# Nanobody mutations against an archaeal response regulator

The target is a two-component system response regulator from a Thermoplasmatota archaeon, possibly a single domain of it.

Target sequence: MKKIIAVDDELDLLFTIKKVIEYSNDDYKVTTIDSGKKLFQQLKKETPDLILLDIMMPVENGWEIHKKIKSTPEWSRIPIIFISSVVDDTSKRTAREMGDDYLEKPFTFDDLNTKIKNVLNKIK

Starting nanobody, numbered sequentially like the target: QVQLVESGGGLVQPRGSLRLSCAASGFTDGAPIMSWYRQAPGKEREMVSTIFKLINGTNYSDSVKGRFTISRDNAKNTVYLHMNSLKPEDTAVYYCNAMDPDEDPWGQGTQVTVSS

Predicted structure:
Amino acid sequence: MKKIIAVDDELDLLFTIKKVIEYSNDDYKVTTIDSGKKLFQQLKKETPDLILLDIMMPVENGWEIHKKIKSTPEWSRIPIIFISSVVDDTSKRTAREMGDDYLEKPFTFDDLNTKIKNVLNKIK
Amino acid sequence: QVQLVESGGGLVQPRGSLRLSCAASGFTDGAPIMSWYRQAPGKEREMVSTIFKLINGTNYSDSVKGRFTISRDNAKNTVYLHMNSLKPEDTAVYYCNAMDPDEDPWGQGTQVTVSS
């Protein structure tokens, strides 16, 4: 069982992401979370195998959340895939320089599942 | 409350075509996931095709890829299944399904029969 957390403030998108991932692989379990506060509460309980992290969220954006995760030794090895509707090359380069991945909205069913499989297969 | 009404089923000859429609009502902004399923006599209900509101692309079962096309008309809140190159094994009751976080309604189904 691979445990995935999806973080985004768009509840219908979170629902869609959960259904797409779990339909494609019954060894994956997705927990949907709609804020940084709830994410950190969840991380204190259990460490996931992967975080899907929206960049553009109210209160605390995905870059701020990412910085907190990477600066915390217990969480710094958790792989992160950023999800964003921002298309500029600087955002994509920044994600790669941090050793994480990037998925541009709107994405396809196949793109999401391929990115997840690639990241989870590299862990080990 | 969400209600789904399928239409467009009927009797068709092999290699023929049909278009099924699923009219959805009761959604404020349309369901994020819409699917067609089918159930042949003596078989379990199986997914045929799925279309998404918030991500790009569609999904098809292997048995219908290249022959069936799912589409949606957001203005009419209607999902279509365009079935081409029909075969006797496509004979089934076809069901429309809509999913959002709160509801997972099903339509009553429409019969498609492909004669041999």

All structures and outcomes described here are computed predictions, untested by experiment.

## P32L

In the nanobody's CDR1, P32 rested against the target's helical residue D12. With leucine there, the candidate came out ahead in the prediction and became the running best. L32 kept D12 and also reached the target's F15, while the binder's M99 picked up the target's K19. Leucine's longer side chain probably covered more of the hydrophobic F15 ring.

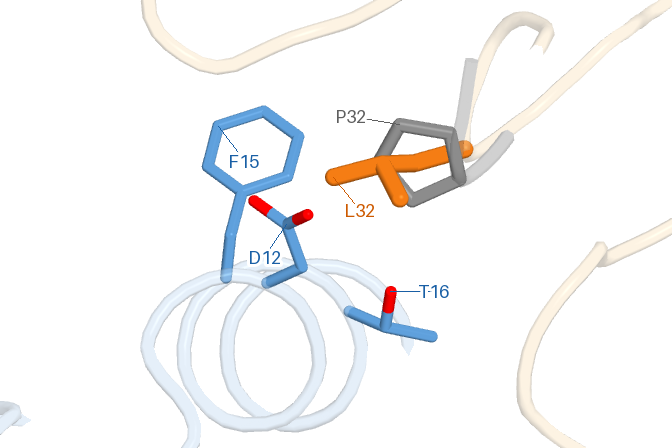
P32L beside target D12, F15 and T16, with the old side chain gray, the new one orange and target residues blue. Each close-up shows one of several predicted models, with close polar atoms joined by dashes; some don't hold up in repeat predictions, and the text doesn't count them.

## L32Y and D100E

L32 lay against target D12 and F15, and D100 in CDR3 only grazed F15. Changing them to tyrosine and glutamate made the modelled interaction far weaker. The nanobody could not be placed reliably. Tyrosine may have been too bulky, although the two mutations were not separated.

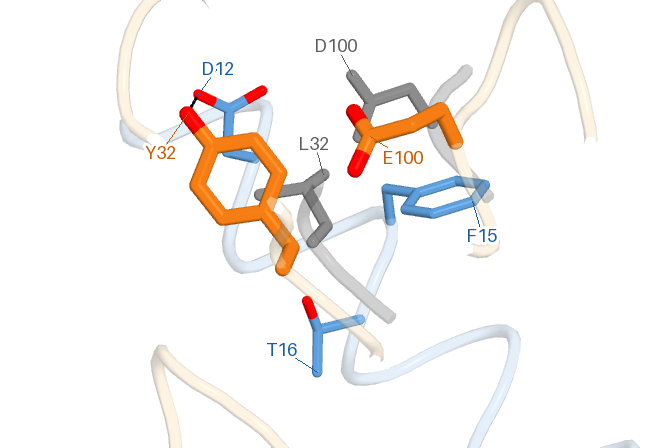
L32Y and D100E near target D12, F15 and T16.

## L32P and I55F

This candidate restored proline at position 32, beside target D12 and F15, and put phenylalanine in place of CDR2's I55, which touched target T16, F107 and F109. It was predicted to bind far worse, with no dependable binding mode. Since the starting design had accommodated P32, suspicion fell mainly on F55, whose ring may not have fitted between the target's helix and loop.

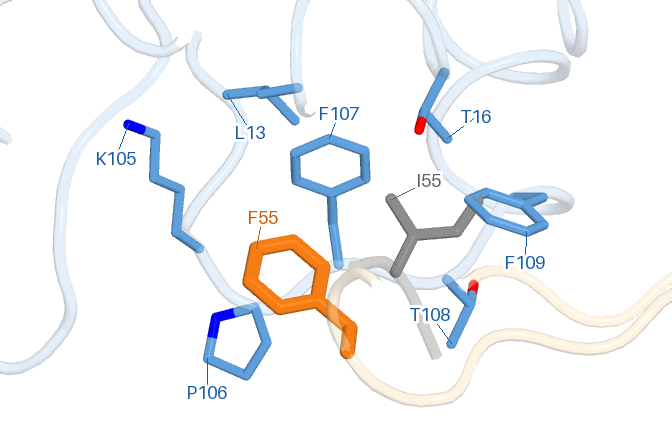
I55F among target L13, T16, F107, T108 and F109.

## L32F and I33F

Phenylalanines replaced both L32, on target D12 and F15, and I33, on target K19. The candidate fell far behind in the prediction, and its placement was uncertain. Adjacent rings could have crowded CDR1 against the helix, but either mutation might have been responsible.

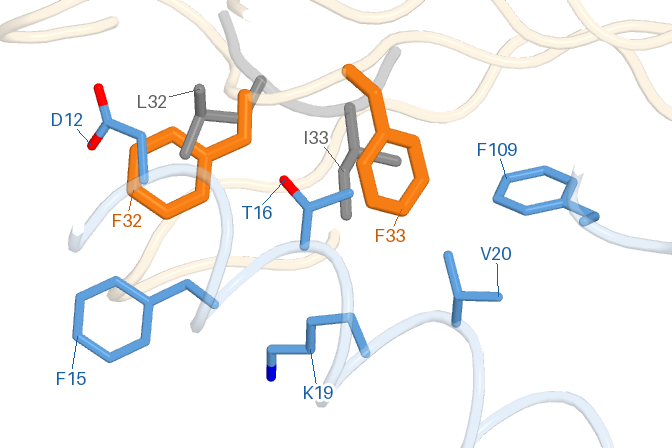
L32F and I33F facing target D12, F15, T16 and K19.

## L32K

Lysine alone replaced L32, next to the target's acidic D12 and aromatic F15. Predicted binding became far worse, and no credible complex emerged. A salt bridge with D12 was conceivable, but the result suggested that nonpolar contact with F15 mattered more than charge pairing.

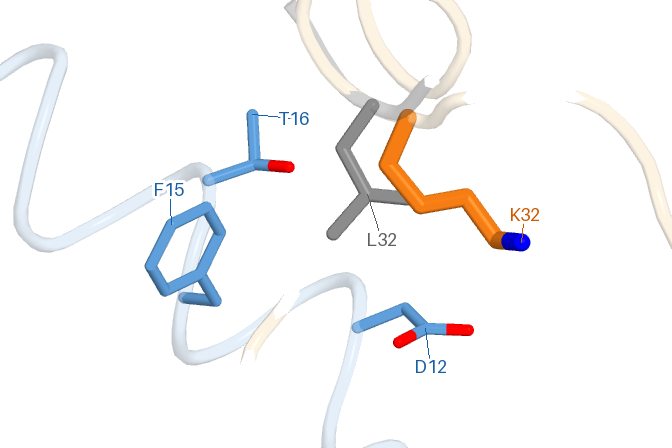
L32K near target D12, F15 and T16.

## L32F and N56G

N56 in CDR2 formed backbone-to-backbone hydrogen bonds with target F107 and F109 and touched T108. It became glycine, while L32, on target D12 and F15, became phenylalanine. The modelled interaction weakened sharply, leaving no trustworthy arrangement. Glycine can make the same backbone bonds, but its flexibility may have loosened the loop. The ring at position 32 was another possible cause.

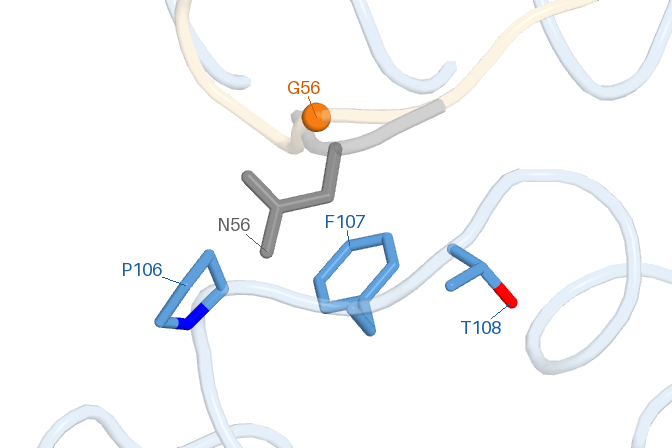
N56G alongside target P106, F107 and T108.

## I33E

I33, which leaned on the target's K19, was changed to glutamate. This candidate was predicted to bind much worse and had no well-defined position on the target. Despite the opposite charges, the site apparently needed a hydrophobic group, perhaps to lie along the lysine's carbon chain.

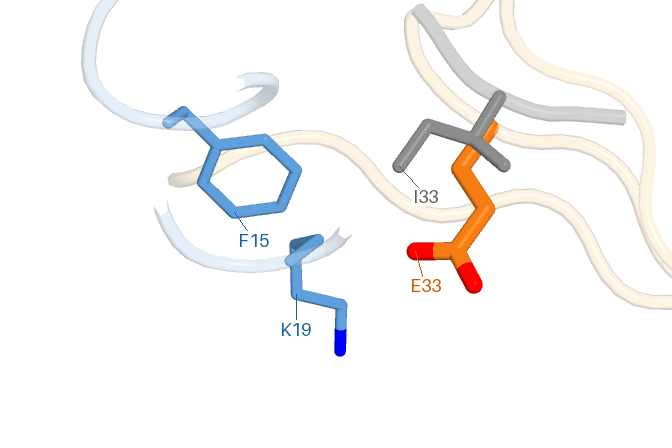
I33E near target F15 and K19.

## A31P and I33V

In CDR1, proline replaced A31, which had no consistent contact with the target, and valine replaced I33, on target K19. The modelled interaction got stronger, and both mutations entered the running best. V33 retained K19, while P31 still made no lasting contact. Elsewhere, binder T50 gained target Y23 and binder F52 gained target T16 and K19, although N56 lost its F107 hydrogen bond and its T108 contact. A smaller side chain or stiffer loop may have let the nanobody settle differently.

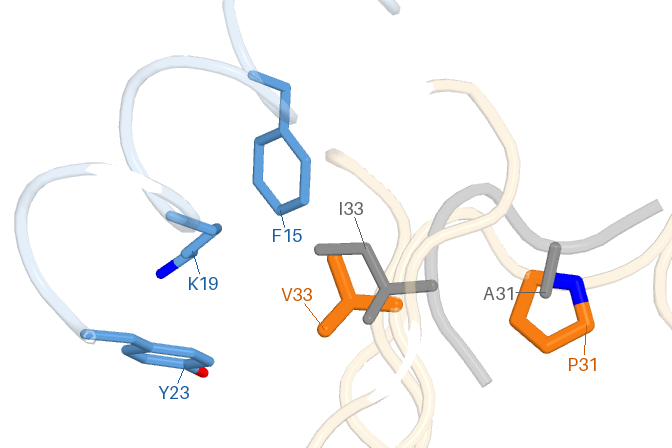
I33V and A31P, with target F15, K19 and Y23.

## L32Y and N56S

Tyrosine replaced L32, on target D12 and F15, and serine replaced N56, whose backbone bonded to target F109. The prediction put this candidate far behind, without a convincing complex. Every aromatic tried at position 32 had now fared badly, suggesting limited room, though each had come with a second mutation.

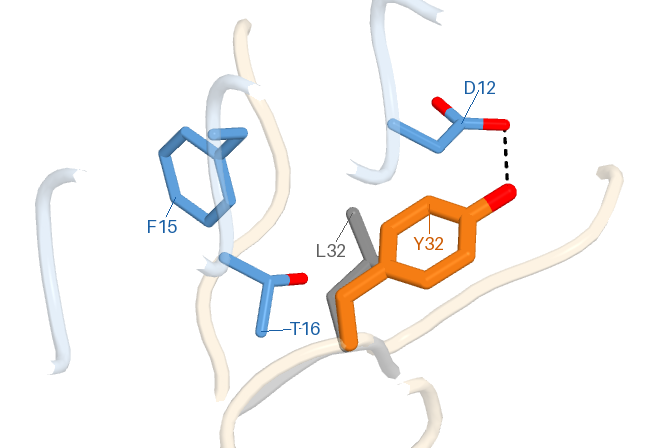
L32Y beside target D12, F15 and T16.

## N56P and E103L

N56, with its backbone bond to target F109, became proline, and E103 in CDR3, which had no regular target contact, became leucine. The pair was predicted to bind better and was carried forward. P56 preserved the bond and added contact with target T108, while L103 remained uninvolved. Proline cannot donate a backbone hydrogen bond, but its carbonyl can accept one, and its ring may have held CDR2 in a suitable shape. A contribution from L103 could not be excluded.

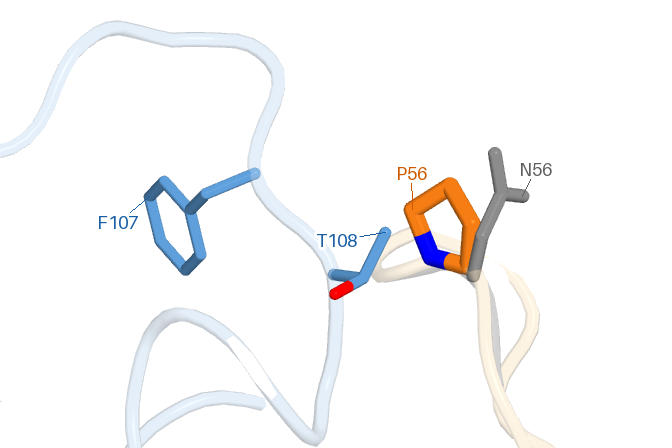
N56P next to target F107 and T108.

## N59H

Histidine replaced N59, a CDR2 residue touching target F109. The prediction was essentially unchanged, so the running best kept asparagine. H59 maintained the F109 contact, and framework residue M47 gained target Y23. Either polar side chain seemed acceptable here.

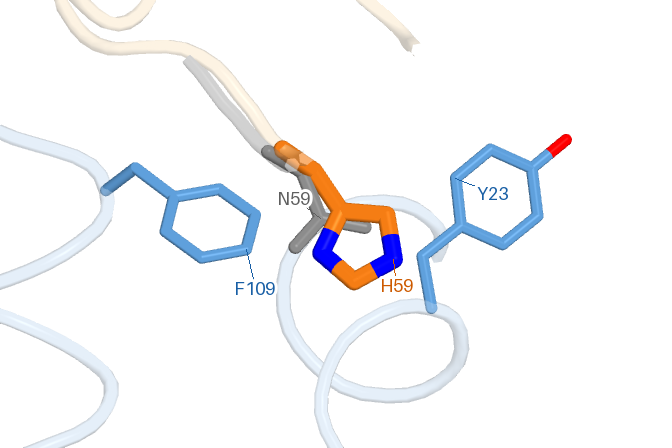
N59H near target Y23 and F109.

## L54S

L54 in CDR2 lay against target D12 and L13 until it was shortened to serine. The modelled interaction became much weaker, and the docking was no longer reliable. A small polar side chain probably could not replace leucine's hydrophobic cover on this part of the helix.

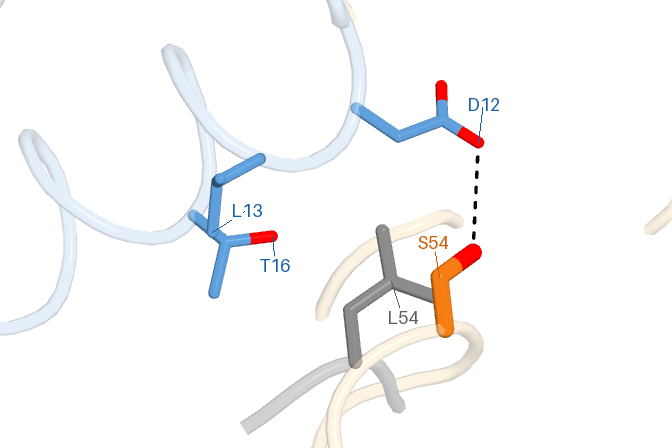
L54S opposite target D12, L13 and T16.

## V33Y and M99Y

Tyrosines replaced V33, on target K19, and CDR3's M99, on target F15 and K19. This candidate came out far behind in the prediction, with its orientation unresolved. Both old residues met the same lysine, so large rings may have competed for space there.

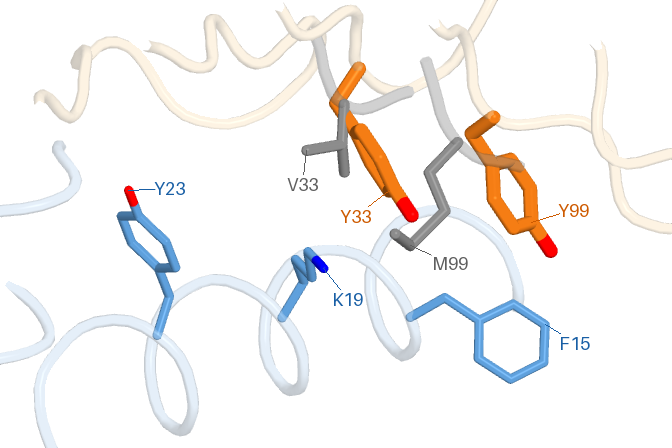
V33Y and M99Y around target F15, K19 and Y23.

## F52Q and P56L

In CDR2, F52 spanned target T16, K19, V20, Y23 and F109, while P56 touched T108 and bonded to the F109 backbone. With glutamine and leucine in their places, predicted binding was far worse. No reliable complex was found. Losing the central aromatic surface was a plausible cause, as was losing proline's constraint on the loop.

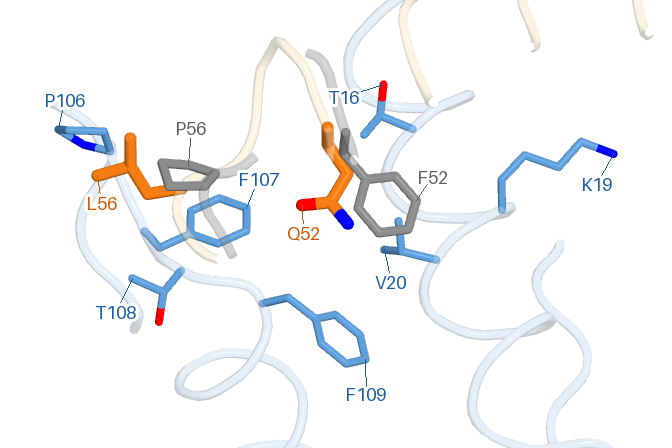
F52Q and P56L near target T16, K19, V20, T108 and F109.

## G30P and M99E

G30 in CDR1, which made no persistent target contact, became proline, and M99, on target F15 and K19, became glutamate. The candidate moved ahead in the prediction and became the running best. E99 kept methionine's contacts and added a salt bridge to K19 and a hydrogen bond to target Y23, which binder M47 now touched too. Glutamate probably suited the site because its carbon chain could pack while its tip reached polar partners. P30 made no steady contact either, but may have helped by stiffening CDR1.

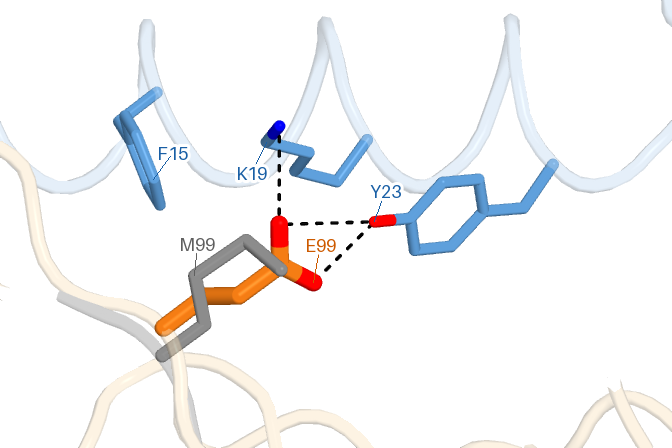
M99E with target F15, K19 and Y23.

## D100L

D100, which just brushed target F15, was replaced by leucine. Predicted binding stayed about level, and the mutation was not kept. L100 was equally marginal to F15, although binder L54 gained target T16. Position 100 seemed too peripheral for added hydrophobicity to help.

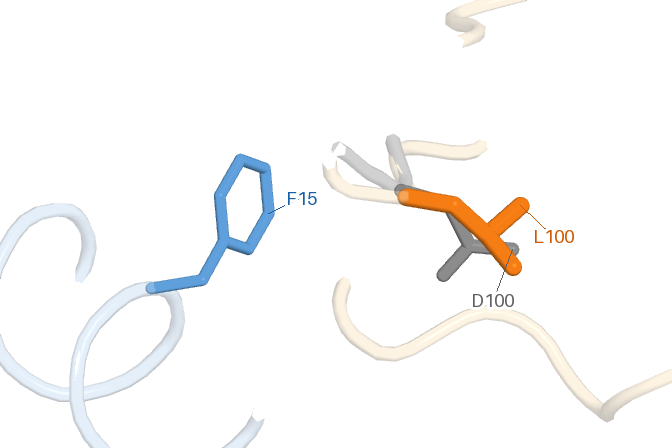
D100L near target F15.

## F52I and D100M

Isoleucine replaced F52, on target T16, K19, V20, Y23 and F109, and methionine replaced D100, at the edge of target F15. The modelled interaction got far weaker, and the running best stood. I52 reached only T16 and V20, and M100 still only skimmed F15. Binder M47 lost Y23, while L54 and I55 gained target T16 and F109, respectively. Because position 100 had tolerated leucine, F52I was the likelier cause: isoleucine was hydrophobic but lacked the ring's reach.

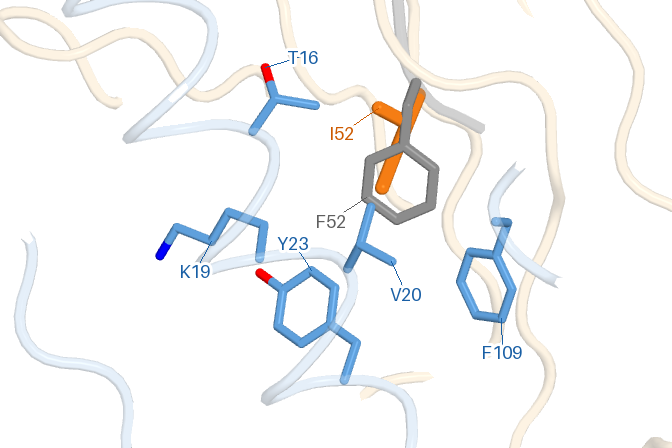
F52I facing target T16, K19, V20, Y23 and F109.

## What the target wants from a binder

The best design overall carried G30P, A31P, P32L, I33V, N56P, M99E and E103L. Its interface was modelled with confidence, and it was predicted to bind far better than the starting nanobody.

Final sequence: QVQLVESGGGLVQPRGSLRLSCAASGFTDPPLVMSWYRQAPGKEREMVSTIFKLIPGTNYSDSVKGRFTISRDNAKNTVYLHMNSLKPEDTAVYYCNAEDPDLDPWGQGTQVTVSS

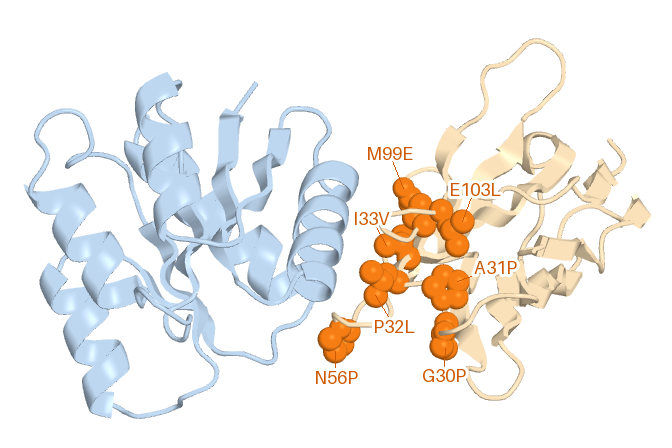
The final complex, with the target pale blue, the binder pale orange and side chains that differ from the start as orange spheres.

The predictions favor a largely hydrophobic surface covering the target's helix from D12 to Y23 and its nearby F107, T108 and F109. On the binder, this means a broad aromatic F52 at the center, flanked by aliphatic L54 and I55. It also means leucine at 32 against target F15, and a compact nonpolar residue at 33 against target K19. Proline at 56 suits the backbone pairing with target F109, and glutamate at 99 engages target K19 and Y23. Binder M47, T50, N59 and P101 complete the interface, while position 100 appears to offer little.

The predictions argue against lysine at 32 and glutamate at 33, even with opposite charges nearby, and against shrinking L54 to serine. With less certainty, because those mutations came in pairs, they also disfavor losing the ring at 52 or placing aromatics at 32, 33, 55 or 99.